The target is a DUF222 domain-containing protein from Chloroflexota.

Target sequence: MTVKERSQDLNMVVEIVREHLFAHLDDSDLCKDMCAVIAINLRRIHEDTEKSANAWDKRAYHSKADALRREMSWALPMAQLAESLAYNARRFTAEDLDRLMDMLPDAYEMPKRPRFRNVEVMRGAAAAARQTLLRKR

Starting nanobody, numbered sequentially along its chain: QVQLVESGGGLVQPGGSLRLSCVDSRSDIRYFRNNWYRQAPGKERELVAALTPSGITEYADSVKGRFTISRDNAKNTVYLQMRDLKPEDTAVYYCNLKKSRRSPPGPWGQGTQVTVSS

The two are predicted to dock like this:
């Protein structure tokens, strides 16, 4: 994953959390589907971060590896929260939105160009993602 | 150089009401925790009311039931409706935006003076 692709994945997460979850709090099933999308993207970002940091450590650039891990240390915990909300929560609540927003680093701003014109494209994402996870086992 | 602008303060008798307003020209308030603080002479600034992005409200015990925080996203404005005002509510009132519960408050504006006296 390139730096540009990581930025695009991050922008997607920020857009969903700040705009789309807020706008659709009355549709818990859709919000849970959005959480599944968030989790998928954040796990990809976390895995890429670890791969990049490990490559720096292998080349003895330990300061760079440590800095990257610190910068991205929020991604896995937020992915885990989003997974819990997508798969384990009975319903998605306003308090859950605030919990997700609290995990985003302050540096990440709402993207200027939105990725989603119709959020219904995310409907069913939790079910689809759960099926993929079962096959990997 | 964006400034939070508080307004709506004034002199009011005990039991009276005021509505404070806060406008931020740069930030979209929907994405922030919106807070009202107050500072009385010789005292530290204290949190009075908070409104989360999802619309959950929190209040200091001293103002519960008398103050209401709200926002108008279309006007990008945060309000503090104050009712049953008491002399101990006399202070300079400040609004402030935070991205998360743990973030430090942003730069402070000049505030708006509320004076409750008979």
């Amino acid at each position: 994953m390139t730096v540009k692709e990581r930025s695009q994945d991050l922008n997607m997460v920020v857009e969903i959390v700040r705009e789309h979850l807020f706008a659709h709090l009355d549709d818990s099933d859709l919000c849970k589907d959005m959480c599944a999308v968030i989790a998928i993207n954040l796990r990809r970002i976390h895995e890429d971060t670890e791969k990049s940091a490990n490559a720096w450590d292998k080349r003895a650039y330990h300061s760079k590896a440590d800095a990257l891990r610190r910068e991205m240390s929020w991604a896995l915990p937020m992915a885990q929260l989003a997974e819990s909300l997508a798969y384990n929560a009975r319903r998605f609540t306003a308090e859950d939105l605030d919990r997700l927003m609290d995990m985003l680093p302050d540096a990440y701003e709402m993207p200027k160009r939105p990725r989603f014109r119709n959020v219904e494209v995310m409907r069913g994402a939790a079910a689809a993602a759960r099926q993929t996870l079962l096959r990997k086992r | 150089q964006v400034q939070l602008v508080e307004s709506g303060g004034g002199l009011v008798q005990p039991g009276g009401s005021l509505r404070l307003s806060c406008v931020d020209s740069r930030s979209d308030i929907r994405y922030f925790r919106n807070n009202w603080y107050r500072q009385a002479p010789g005292k530290e600034r204290e949190l009075v009311a908070a409104l989360t992005p999802s619309g959950i409200t929190e209040y200091a015990d001293s103002v519960k039931g008398r103050f209401t925080i709200s926002r108008d996203n279309a006007k990008n404005t945060v309000y503090l409706q104050m009712r049953d005002l008491k002399p101990e509510d006399t202070a300079v009132y400040y609004c402030n935006l935070k991205k998360s519960r743990r973030s430090p408050p942003g730069p402070w504006g000049q505030g708006t003076q509320v004076t409750v006296s008979s």

All structures and shifts in binding described here are computed, and none has been checked by experiment.

## Mutant 1: I29V

The binder's I29, in CDR1, has no lasting contact with the target. What does shortening it with I29V do?

Prediction: Affinity is expected to decrease. The mutant cannot be placed reliably on the target, and the contacts don't explain why.

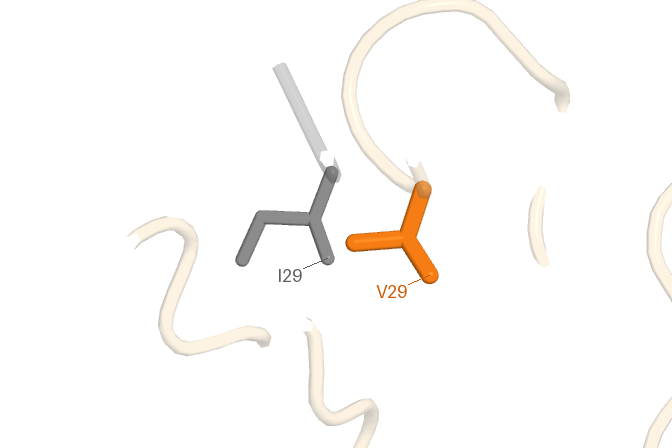
I29V, with the old side chain gray and the new one orange; target residues, blue in these close-ups, are too distant to appear. Only one of the repeated predictions is pictured each time, with dashes for its possible hydrogen bonds; a bond that most other predictions lack is treated as absent in the text.

## Mutant 2: R33H/S54F

R33 in CDR1 forms a salt bridge with target D102, while S54 in CDR2 hydrogen-bonds to target D98 and the backbone of target A94. How does R33H/S54F fare?

Prediction: It is a poorer predicted binder, with no dependable pose. Mostly neutral histidine may weaken the bridge, or phenylalanine may crowd the serine's site.

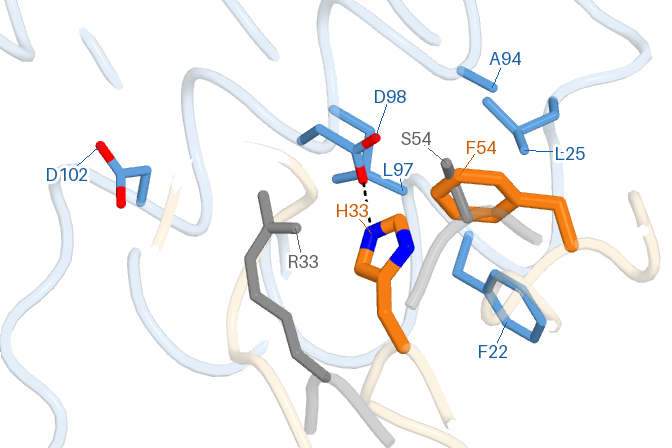
R33H/S54F near target A94, L97, D98 and D102.

## Mutant 3: R33V

What if R33V alone replaces the arginine paired with target D102?

Prediction: Predicted affinity decreases, and the placement is uncertain. The likely cause is that short, uncharged valine cannot keep the salt bridge.

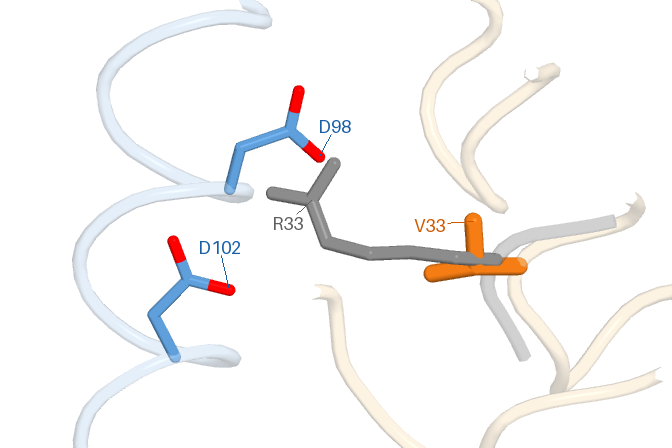
R33V with target D98 and D102.

## Mutant 4: Y31W/F32T

In CDR1, Y31 rests against target R18 and M110 and hydrogen-bonds to target E19, while F32 has no regular partner. What comes of Y31W/F32T?

Prediction: The mutant is predicted to bind better and becomes the best design so far. W31 loses the hydrogen bond but keeps both packing partners, and T32 stays out of the interface. The broader ring may suit the long arginine and methionine side chains, though either change could be responsible.

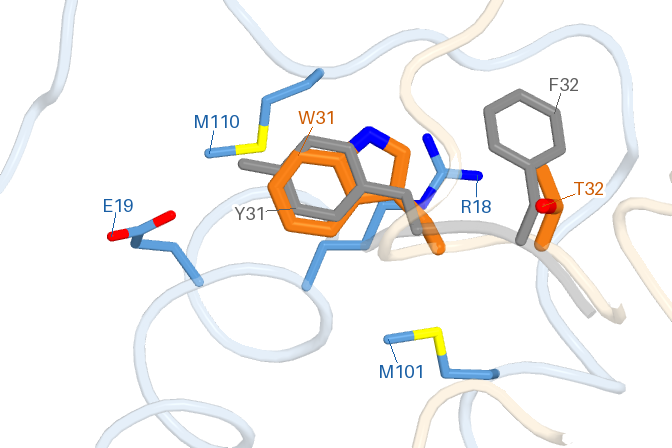
Y31W/F32T with target R18, E19, M101 and M110.

## Mutant 5: S54D/R102G

S54 hydrogen-bonds to target A94 and D98, and the binder's R102, in CDR3, only grazes target D102 and M103. Does S54D/R102G help or hurt?

Prediction: The calculation strongly disfavors it and finds no convincing pose. Aspartate beside target D98 probably brings charge repulsion, and glycine may also loosen CDR3.

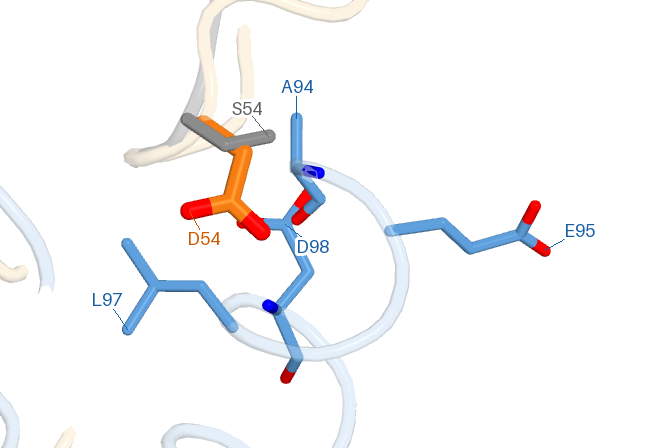
S54D laid onto the earlier design's pose, near target A94, E95, L97 and D98.

## Mutant 6: R30N/W31Y

In CDR1, R30 makes a salt bridge with target E19, and W31 lies against target R18 and M110. What is the effect of R30N/W31Y?

Prediction: Predicted affinity decreases sharply. The pair removes a charge and shrinks a ring, but without a trustworthy model of the complex the cause stays open.

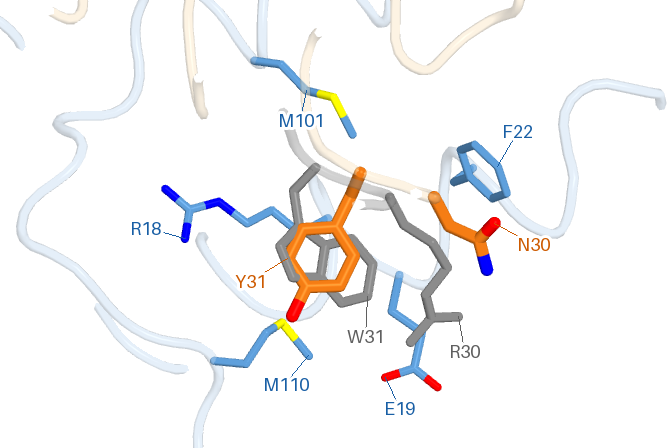
R30N/W31Y with target R18, E19, F22 and M110.

## Mutant 7: S54K/P104F

S54 sits against target A94 and D98, whereas P104 in CDR3 has no stable contact. How does S54K/P104F compare with the best design so far?

Prediction: It is a much poorer predicted binder, with no clear placement. Lysine may be too long for the site despite complementing the charge of target D98, and losing proline could reshape CDR3.

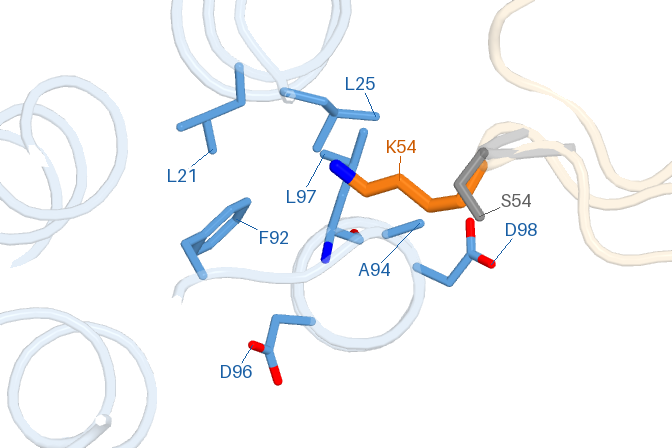
S54K laid onto the earlier design's pose, near target A94, D96, L97 and D98.

## Mutant 8: T52Y

T52 in CDR2 touches target D98 and hydrogen-bonds to it. What happens when T52Y moves the hydroxyl onto a ring?

Prediction: The mutant is predicted to bind worse, and its pose is unresolved. Tyrosine probably holds its hydroxyl too far out to reproduce threonine's bond.

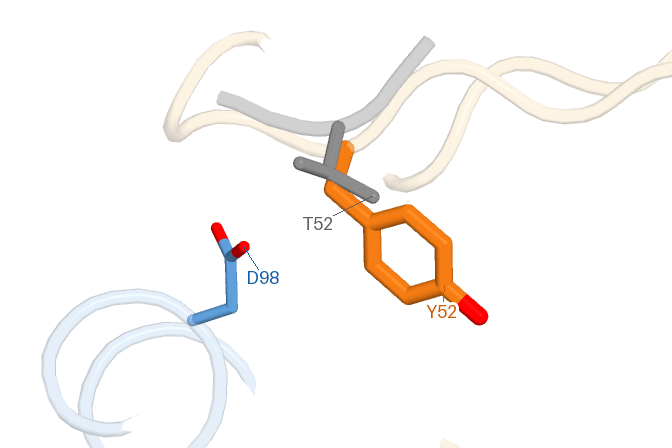
T52Y beside target D98.

## Mutant 9: S54E/R101Q

S54 bonds to target A94 and D98, while R101 in CDR3 holds target D102 through a backbone hydrogen bond and a salt bridge. Where does S54E/R101Q lead?

Prediction: Computed affinity decreases greatly, and no reliable complex emerges. Adding a negative charge and removing a positive one may both be costly against this acidic surface.

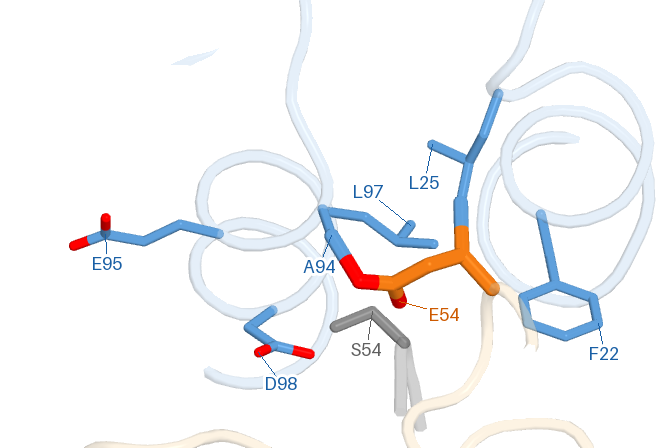
S54E near target A94, E95, L97 and D98.

## Mutant 10: R30H/W31Y

R30 pairs with target E19, and W31 contacts target R18 and M110. What does R30H/W31Y do?

Prediction: Predicted affinity is about unchanged, so the best design so far stays. Y31 keeps both contacts, and H30 trades the salt bridge for packing against target F22. Mutant 6 differs only in having asparagine at 30, so this ring contact may supply compensation that asparagine cannot.

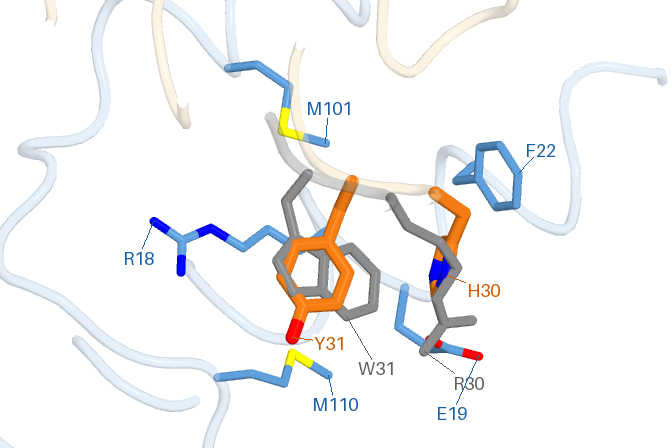
R30H/W31Y with target R18, E19, F22 and M110.

## Mutant 11: S54D/K99S

S54 engages target A94 and D98. K99 in CDR3 lies against target D106, hydrogen-bonds to its backbone and forms a salt bridge with target E109. How does S54D/K99S turn out?

Prediction: It is predicted to bind far worse and lacks a credible pose. Repulsion from target D98 and loss of the lysine's contacts are both plausible causes.

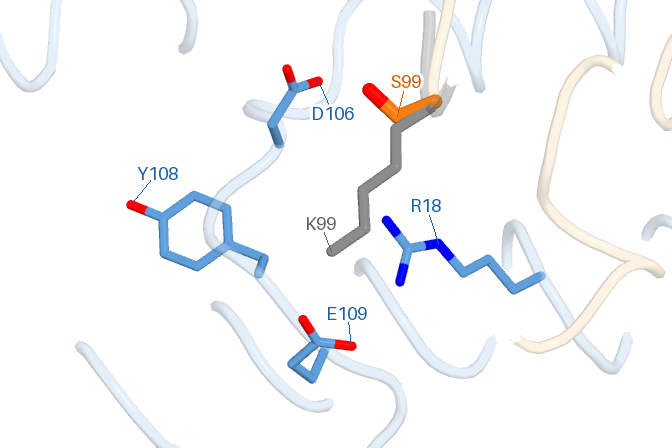
K99S laid onto the earlier design's pose, near target R18, D106, Y108 and E109.

## Mutant 12: T52V/S54D

T52 and S54 both hydrogen-bond to target D98. What follows from T52V/S54D?

Prediction: The pair is heavily disfavored by the calculation, and its position on the target is unclear. Valine has threonine's shape without the hydroxyl, so target D98 would presumably lose a partner while gaining a like-charged neighbor.

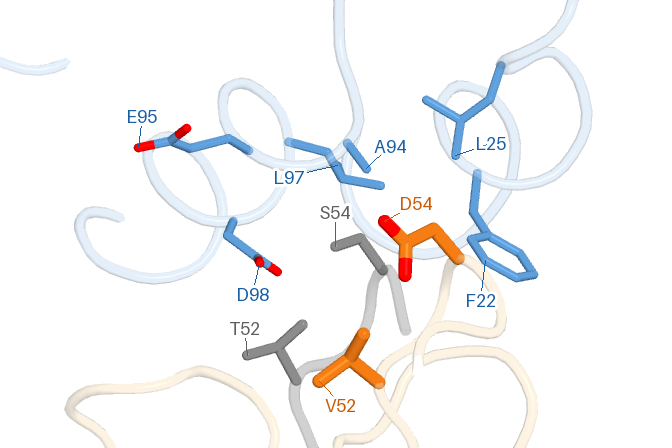
T52V/S54D with target A94, E95, L97 and D98.

## Mutant 13: R102T

The binder's R102 merely brushes target D102 and M103. Does R102T make a difference?

Prediction: Predicted affinity increases, and R102T joins Y31W/F32T in the best design so far. T102 makes no persistent contact itself. Elsewhere, K99 exchanges its hydrogen bond to the backbone of target D106 for bonds to the backbones of target M101 and L104, and S103 loses its bond to target D106. The benefit may therefore come from CDR3 settling differently.

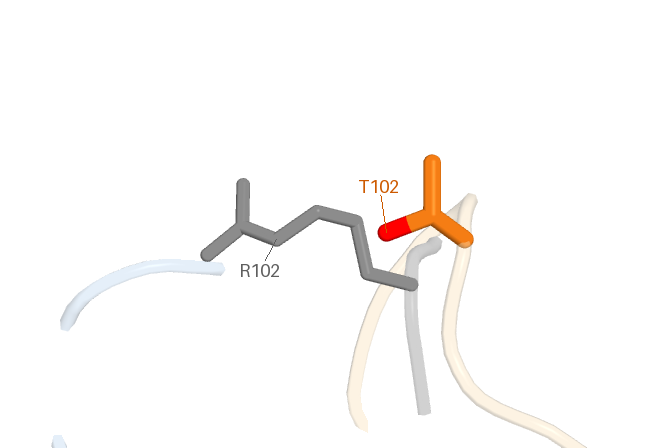
R102T, with the old binder laid onto the new pose and no target residue close enough to draw.

## Mutant 14: R33V/R101K

R33 forms its salt bridge with target D102, which R101 now only skims. What is the result of R33V/R101K?

Prediction: This is a far poorer predicted binder, with no well-defined pose. The lost bridge probably contributes, since R33V was also disfavored alone.

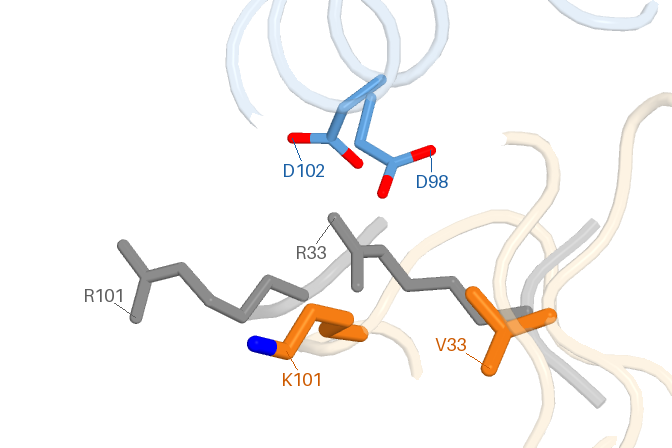
R33V/R101K with target D98 and D102.

## Mutant 15: W31Y/S54T

W31 now contacts target R18, M101 and M110. S54 keeps its hydrogen bonds and touches target A94 and L97. How does the conservative pair W31Y/S54T do?

Prediction: Modelled affinity decreases. T54 preserves the hydrogen bonds, but Y31 reaches only target R18. K99 also loses its bonds to target M101 and L104, while R101 gains packing and a backbone bond with target D102. Reduced cover of the target's methionines may explain the decline, though threonine's extra methyl could contribute.

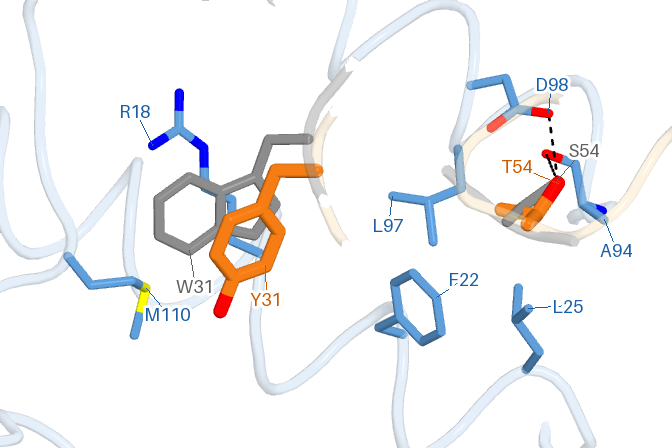
W31Y/S54T with target R18, A94, L97, D98 and M110.

## Mutant 16: P53R/S54I

In CDR2, P53 leans on target M101, and S54 bonds to target A94 and D98. What about P53R/S54I?

Prediction: It is predicted to bind much worse and cannot be placed with confidence. Isoleucine has no hydroxyl to offer, and replacing proline may disturb both the loop's turn and its nonpolar contact.

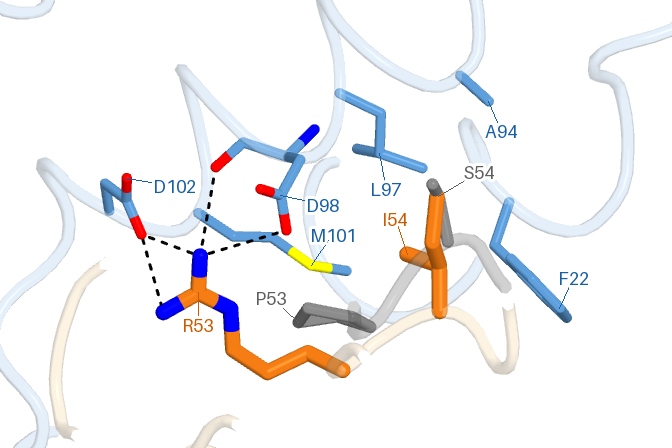
P53R/S54I near target A94, L97, D98 and M101.

## Mutant 17: I29V/R101K

I29 has no consistent target partner, and R101 makes only glancing contact with target D102. Which way does I29V/R101K go?

Prediction: It is a better predicted binder, and both changes are kept. V29 stays out of the interface, while K101 hydrogen-bonds through its backbone to target D102. Lysine may help the loop sit well while retaining its charge. Still, each change appeared earlier in a disfavored mutant, so neither can take sole credit.

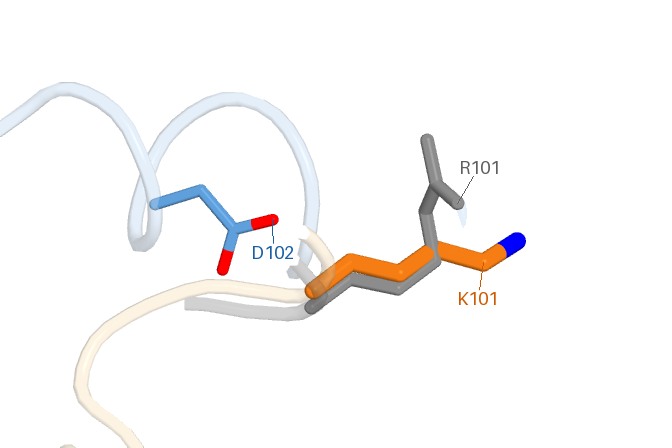
R101K beside target D102.

## What the predictions favor

The best design overall carries I29V/Y31W/F32T/R101K/R102T. It is predicted to bind far better than the starting nanobody, with moderate confidence in the modelled interface.

Final sequence: QVQLVESGGGLVQPGGSLRLSCVDSRSDVRWTRNNWYRQAPGKERELVAALTPSGITEYADSVKGRFTISRDNAKNTVYLQMRDLKPEDTAVYYCNLKKSKTSPPGPWGQGTQVTVSS

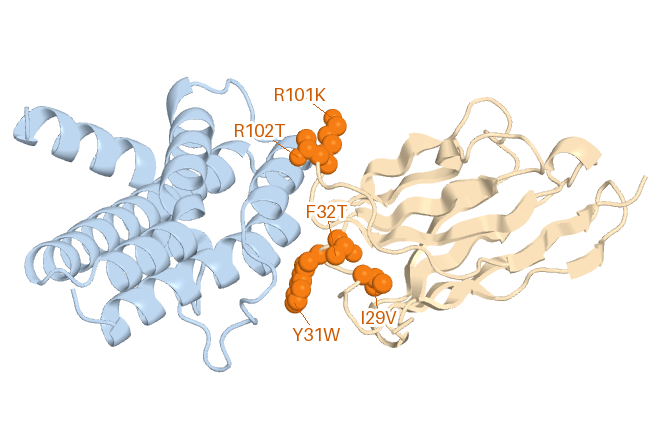
The final complex, with the target pale blue, the binder pale orange and side chains that differ from the start as orange spheres.

In CDR2, the predictions favor small hydrogen-bonding side chains: T52 and S54 meet target D98, and S54 also reaches the backbone of target A94. Around them, P53 rests on target M101 and I56 on target A94 and E95. Every mutant that replaces T52 or S54 is disfavored, although S54 is never changed alone.

In CDR1, they favor arginine at 33 to pair with target D102, and a large aromatic ring at 31, where tryptophan finally covers target R18 and M101. The preference for tryptophan rests on paired changes. The salt bridge from R30 looks dispensable and is absent from the final model.

In CDR3, the favored design has K99 in a salt bridge with target D106, while S100 and the backbone of K101 meet target D102. Threonine is preferred to arginine at binder position 102, apparently for indirect reasons.

The calculations argue against adding acidic residues near target D98, putting bulky ones at binder positions 52 or 54, and stripping positive charge from binder positions 33, 99 or 101, though the last two lose it only alongside a change at 54.